Biochemist: What is the target, and where does the binder sit?

Structural biologist: It is an alcohol dehydrogenase GroES-like domain-containing protein from Mycolicibacterium, possibly just one domain of it. An 86-residue minibinder lies across a site made of helices, strands and loops. The structures and binding effects here are computed, and none is measured.

Biochemist: These are the sequences.

Target: MSEVKPTLPAQLCAGDRIHLAPLTRYALTETTREQRVAACEGPVEVIGHDRDGSRIVLRTAVFDVAVPSTVEVGRVIG

Starting binder: MLSKEEIEKIVEKAKNAFESGDTEKGLEHLDKAYMELLKLVIYEADKEFAVLLRKIAELYENFIKNSYHRQQAEHLKELAREIENQ

Co-folded model of the target and the binder:
Amino acid sequence: MSEVKPTLPAQLCAGDRIHLAPLTRYALTETTREQRVAACEGPVEVIGHDRDGSRIVLRTAVFDVAVPSTVEVGRVIG
Amino acid sequence: MLSKEEIEKIVEKAKNAFESGDTEKGLEHLDKAYMELLKLVIYEADKEFAVLLRKIAELYENFIKNSYHRQQAEHLKELAREIENQ
Repeated sequence: MSEVKPTLPAQLCAGDRIHLAPLTRYALTETTREQRVAACEGPVEVIGHDRDGSRIVLRTAVFDVAVPSTVEVGRVIG
Repeated sequence: MLSKEEIEKIVEKAKNAFESGDTEKGLEHLDKAYMELLKLVIYEADKEFAVLLRKIAELYENFIKNSYHRQQAEHLKELAREIENQ
């Protein structure tokens, strides 16, 4: 269906779509079962990002994560 | 939602694709299996899923060289360990 391009979190922009499920271990708050299922069902929209030291806080439509700045995120193209 | 057995079939398709040199098809299948298995683990952390999680991780490690998919393999192994230790 679509292509995944590994992308550093600081390079993600509002409107980009990502695979969020692999990043669940970086969640800023405890996730609900509904949120974790939603993260697995398809690409999730990025709302924006902010740098927090060595981590990038990605705000998303489902739940927010603080990803190490060197960890690549699966950006979905298509 | 796919069953464990349906996911196992997808993993076998991924393995066959990788072994035939079709890395793109292999990744397509393996990424699908990965996401479907994560959904099952959310509902039930059965020890049988740890075996499948580790199998998927091994396929990523054996056939894929980039850091993104190696991170996925490490994630899968962490989940398997958590299930095994419950």

What touches what?

Structural biologist: The binder's second helix meets target His19, Pro22 and the helical stretch from Arg33 to Cys40. Its fourth helix reaches target Val4, Pro6, Arg25 and Val71 through Gly74.

Biochemist: As a first step, is M35K/I56L/N62E/H75D predicted to make the binder stickier?

Structural biologist: No, far less sticky, with no reliable placement on the target. In the starting binder, Met35 rests on target His19 and Pro22, His75 grazes Ala21 and Pro22, and Ile56 and Asn62 make no lasting contact. Charges beside that largely nonpolar patch may be costly, but no single change can be blamed.

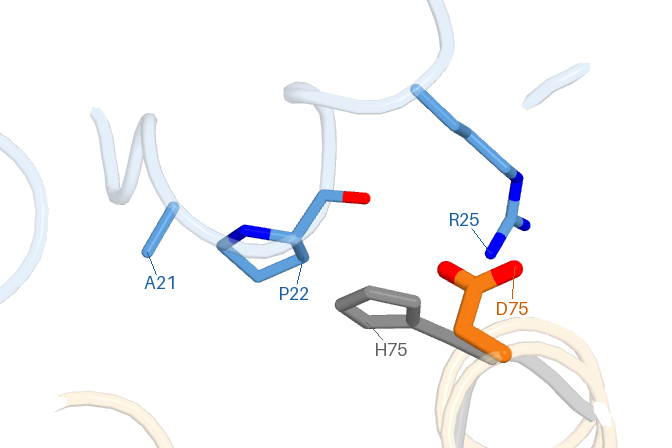
H75D near target Ala21, Pro22 and Arg25, with the variant overlaid on the earlier pose; the old side chain is gray, the new one orange and target residues blue. These views use one predicted model apiece and draw its polar contacts as dashes; some don't hold up in repeat predictions, and the text doesn't count them.

Biochemist: Would switching to L38Q/I42L/Y43H/H75F improve our hit in the predictions?

Structural biologist: No, it is a large setback, and the pose becomes uncertain. Binder Leu38 normally sits against target Cys40, Ile42 against Arg33, Arg36 and Val37, and Tyr43 against Arg33 and Val37. Much of that packing is altered together with position 75, so the causes can't be separated.

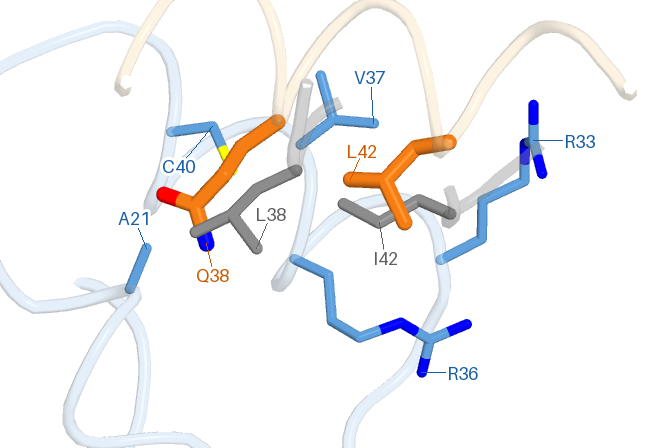
I42L and L38Q with target Ala21, Arg33, Arg36, Val37 and Cys40.

Biochemist: Does H69Y strengthen the modelled binding?

Structural biologist: Yes, it does, and this becomes the best design so far. Binder His69 has no stable contact, whereas Tyr69 brushes target Val4. Binder Gln71 meanwhile stops packing against target Val71. A larger ring may suit the valine's nonpolar surface, though so light a touch hardly explains the gain.

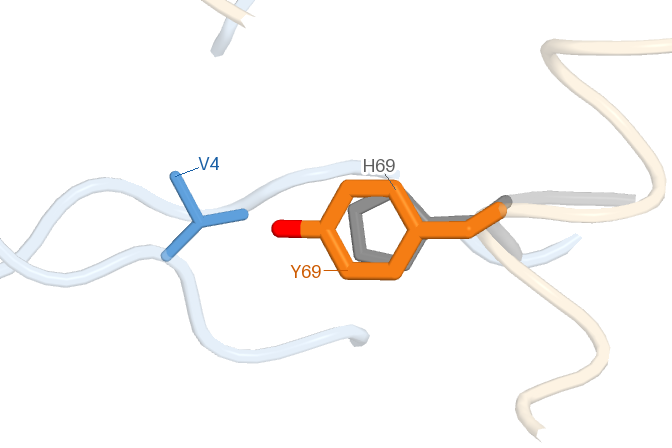
H69Y beside target Val4.

Biochemist: Is Y69E expected to make that design stickier?

Structural biologist: No, much less sticky, and no dependable pose emerges. The ring that brushes target Val4 gives way to a carboxylate, probably a poor neighbour for valine.

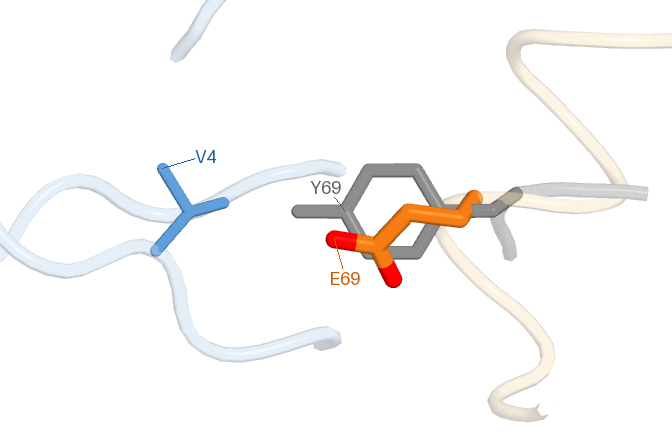
Y69E beside target Val4.

Biochemist: Would swapping the best design so far for Y69V be a predicted improvement?

Structural biologist: No, a major setback, again without a trustworthy pose. Valine is nonpolar, so greasiness alone seems insufficient near target Val4. Histidine and tyrosine both support a pose, which suggests binder position 69 prefers a ring. We keep Tyr69.

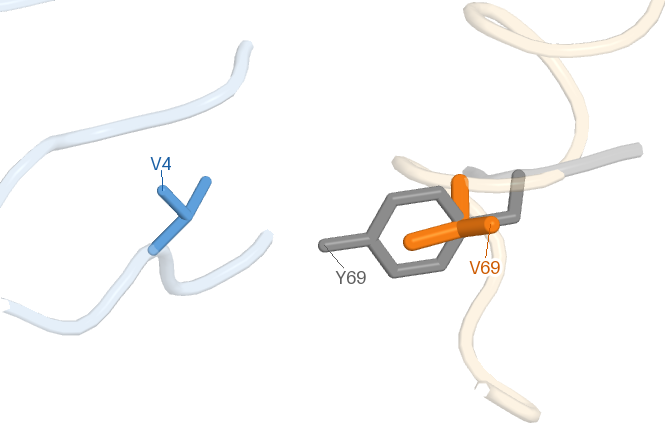
Y69V beside target Val4.

Biochemist: Does Y68H strengthen the computed binding?

Structural biologist: No, it gets far weaker, and the binder's placement is doubtful. Binder Tyr68 spreads over target Val4, Pro6, Glu72, Val73 and Gly74. The smaller, more polar histidine presumably can't cover that surface.

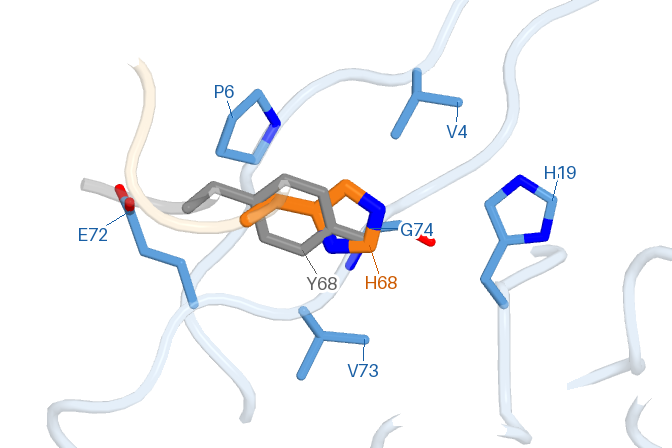
Y68H among target Val4, Pro6, His19, Glu72, Val73 and Gly74.

Biochemist: Does M35F make the modelled binder stickier?

Structural biologist: Yes, stickier, so we carry it forward alongside Tyr69. Binder Met35 lies against target His19 and Pro22, while Phe35 lies against His19 and Ala21. A flat, rigid ring may fit this patch better than a flexible chain.

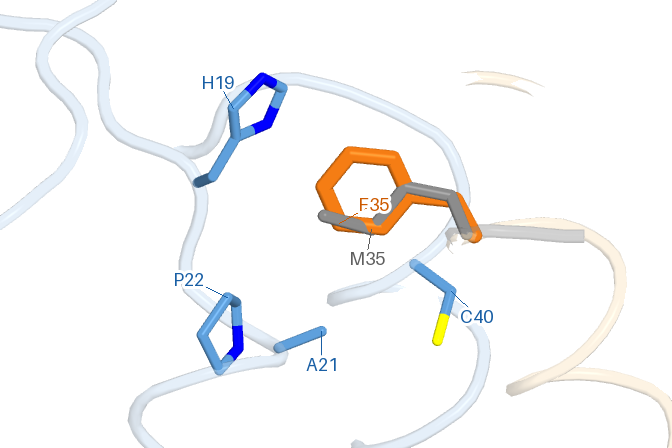
M35F with target His19, Ala21, Pro22 and Cys40.

Biochemist: Would moving to Y34I improve our hit, as predicted?

Structural biologist: No, it is a large step back. Binder Tyr34 leans on target Pro22, but Ile34 finds no lasting partner. Binder Phe35 picks up target Cys40 and binder Gln72 picks up Pro22, while Leu38 loses Cys40 and Tyr68 loses Val4. Aromatic rings pack well on proline, and this one may hold the wider interface in register.

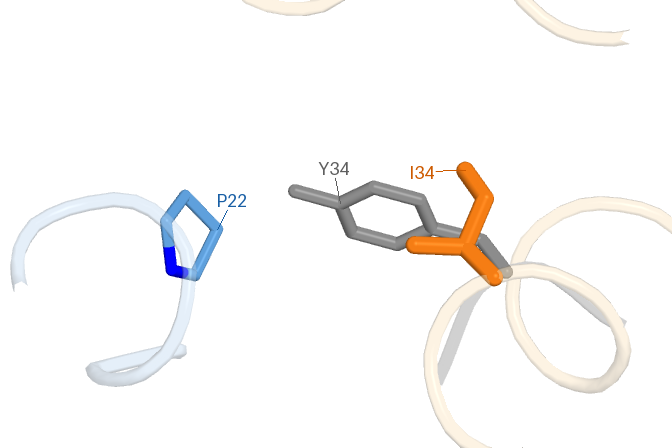
Y34I beside target Pro22.

Biochemist: Is E28D/I42V/Y43F/Y68S predicted to strengthen binding?

Structural biologist: No, binding is much weaker, with no convincing pose. Binder Glu28 only skims target Met1, but Ile42 and Tyr43 cover the Arg33 region, and Tyr68 covers the strands. Losing the Tyr68 ring is a reasonable suspect given Y68H, although this step doesn't isolate it.

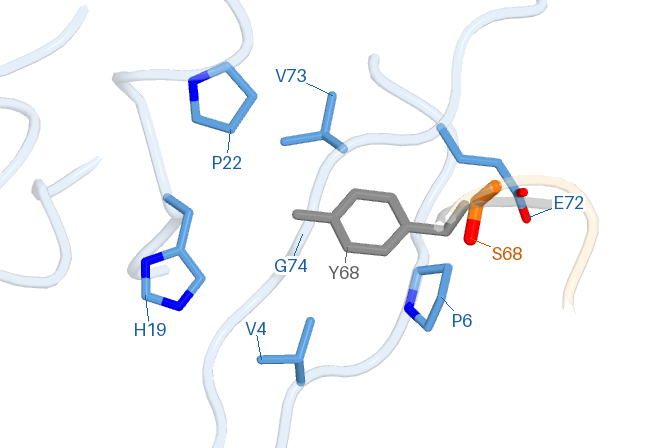
Y68S overlaid on the earlier pose, with target Val4, Pro6, His19, Pro22, Glu72, Val73 and Gly74.

Biochemist: Should we expect Y43E to make the binder stickier?

Structural biologist: No, about equally sticky. Binder Tyr43 presses against target Arg33 and Val37, whereas Glu43 only grazes them, and binder Ile42 loses its packing on Arg33. Attraction to the arginine might compensate, but no salt bridge appears. Tyr43 stays for now.

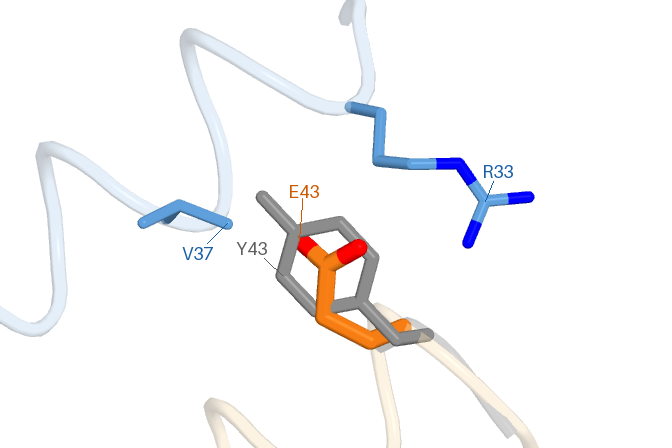
Y43E beside target Arg33 and Val37.

Biochemist: Would adopting E28F improve our hit in the model?

Structural biologist: No, it's a lateral change, so we leave it. Binder Phe28 packs against target Met1, which Glu28 merely skims. Chain ends are often mobile, which may be why covering this one earns so little.

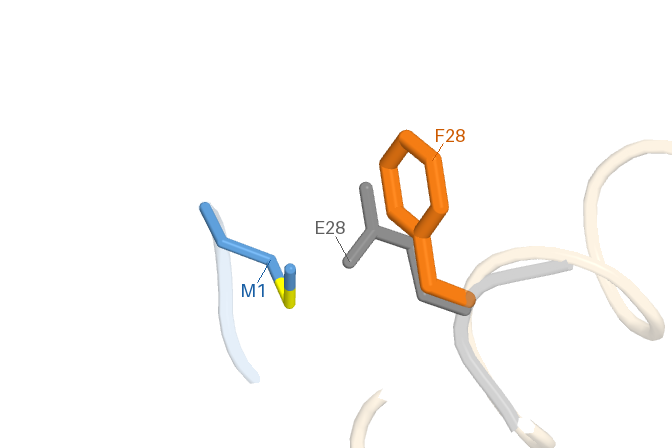
E28F beside target Met1.

Biochemist: Does K32R strengthen predicted binding?

Structural biologist: No, it stays about the same. Neither side chain at this second-helix position holds a contact with the target, and the positive charge is conserved. Binder Lys32 remains.

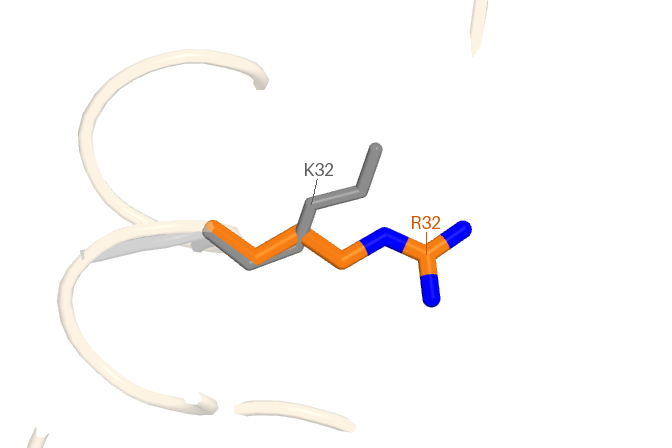
K32R, with no target residue close enough to show.

Biochemist: Is the binder computed to be stickier with K39F?

Structural biologist: No, far less sticky. Binder Lys39 runs along target Cys40 and Glu41. Phe39 meets Val37 and Cys40 instead, and binder Phe35 loses target Ala21. The likely costs are removing a positive charge beside Glu41 and disturbing the neighbouring ring.

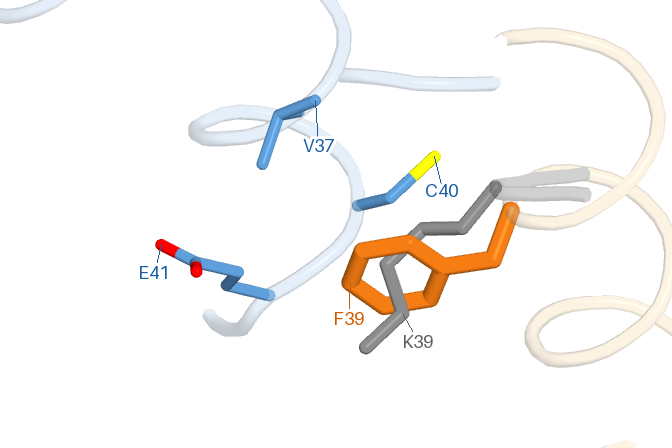
K39F with target Val37, Cys40 and Glu41.

Biochemist: Would exchanging the best design so far for E24S/D31I/Y43E/I64L be a predicted improvement?

Structural biologist: Yes, an improvement, and all of these changes carry forward. Binder Ile31 packs against target His19, where Asp31 only brushed Val4. Ser24 newly grazes target Met1, Glu43 keeps only a light touch on Arg33, and loop position 64 still has no steady contact. Binder Phe35 gains target Cys40, while Tyr68 loses Val4. Extra nonpolar packing on His19 is an appealing explanation, and Y43E alone was neutral, but the credit belongs to the set.

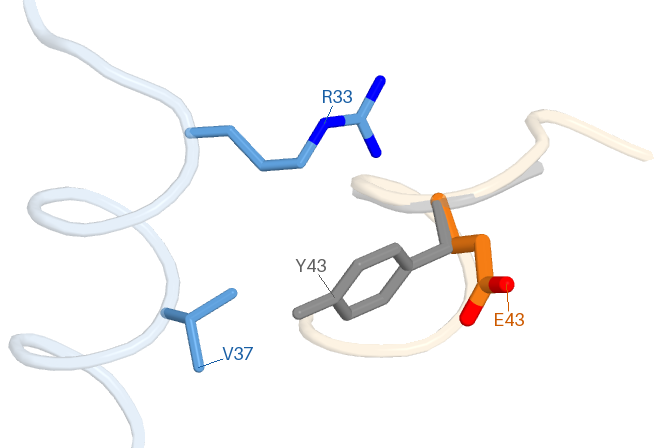
Y43E with target Arg33 and Val37.

Biochemist: Does Y34M/E43S/Q71L/E78Q strengthen binding in the model?

Structural biologist: No, it weakens greatly, leaving no reliable pose. The changes remove binder Tyr34's ring from target Pro22, Glu43's light touch on Arg33, Gln71's hydrogen bond to the Glu72 backbone, and Glu78's salt bridge with Arg25. Leucine's side chain can't hydrogen-bond and glutamine is uncharged, but each change's share is unknown.

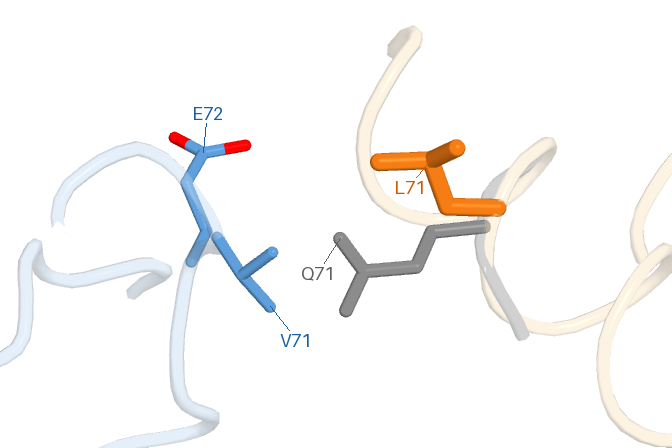
Q71L overlaid on the earlier pose, beside target Val71 and Glu72.

Biochemist: Is N66S predicted to make the binder stickier?

Structural biologist: No, about as sticky as before, so Asn66 stays. This binder loop position has no lasting target contact with either small polar residue.

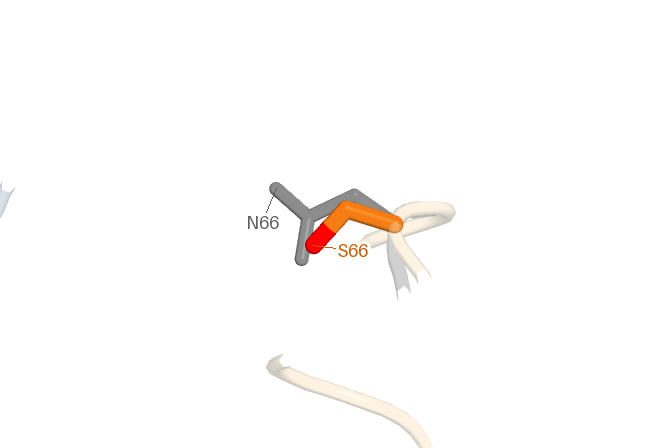
N66S, with no target residue near enough to show.

Biochemist: Would taking L27G/L38D/K39A/E43L improve our hit in the predictions?

Structural biologist: No, it is a severe setback with an uncertain pose. Binder Leu38 covers target Cys40, and Lys39 now packs along Val37, Cys40 and Glu41, forming a salt bridge with Glu41. Aspartate and alanine would offer neither that coverage nor the positive charge. Leu27 has no steady contact and Glu43 only grazes target Arg33, but glycine could loosen the helix. Any of these may contribute.

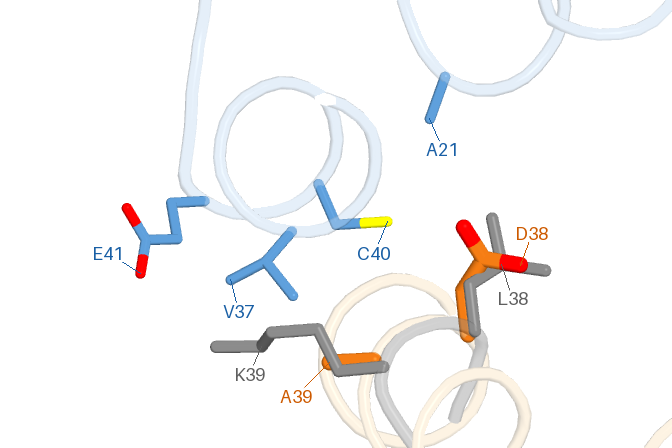
K39A and L38D with target Ala21, Val37, Cys40 and Glu41.

Biochemist: Is E74D expected to strengthen binding?

Structural biologist: No, binding is about the same. This fourth-helix position keeps its charge and has no stable target contact either way, so binder Glu74 stays.

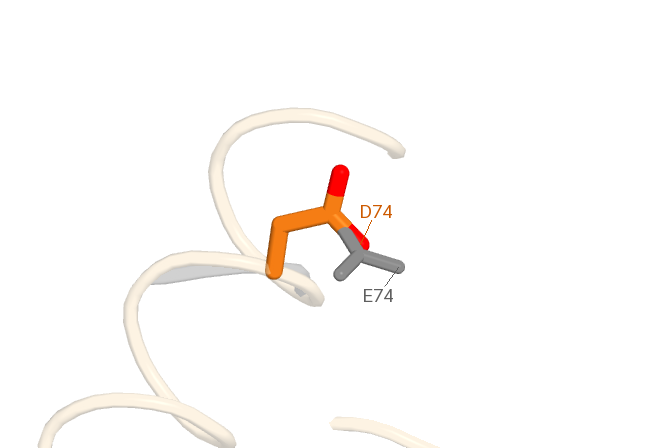
E74D, with no target residue close enough to show.

Biochemist: Which design comes out best overall?

Structural biologist: The one carrying E24S/D31I/M35F/Y43E/I64L/H69Y. It is predicted to bind far better than the start, with a confidently modelled interface.

Final binder: MLSKEEIEKIVEKAKNAFESGDTSKGLEHLIKAYFELLKLVIEEADKEFAVLLRKIAELYENFLKNSYYRQQAEHLKELAREIENQ

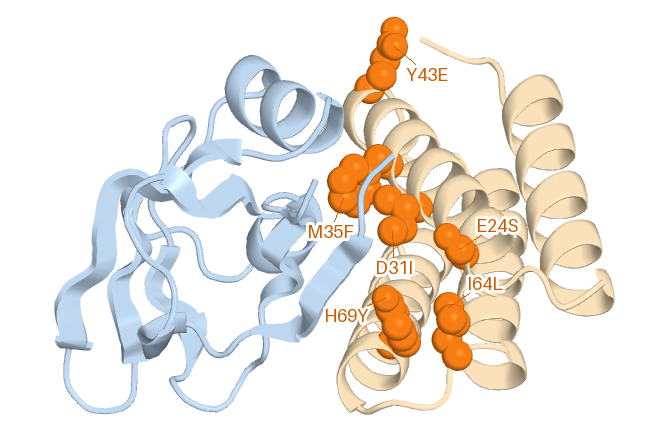
The final complex, with the target pale blue, the binder pale orange and side chains that differ from the start as orange spheres.

Biochemist: So what does this target want from a binder?

Structural biologist: The predictions favor aromatic rings at binder positions 34, 35, 68 and 69. Tyr34 covers target Pro22, and Phe35 spans His19, Ala21, Pro22 and Cys40. Tyr68 lies over Pro6 and Glu72 through Gly74, hydrogen-bonding to the Gly74 backbone. Tyr69 is favored for less obvious reasons. The long, positive Lys39 is preferred beside target Glu41.

Other contacts look worth keeping, though none is tested alone. Nonpolar binder Ile31, Leu38 and Ile42 meet target His19, Cys40 and the Arg33 helix respectively. Binder Ser67 and Gln71 hydrogen-bond to target Glu72, and Glu78 pairs with Arg25.

The substitutions tried singly at binder positions 28, 32, 43, 66 and 74 make little predicted difference. The models argue against shrinking Tyr34 or Tyr68, putting glutamate or valine at 69, and trading Lys39's charge for a phenyl ring.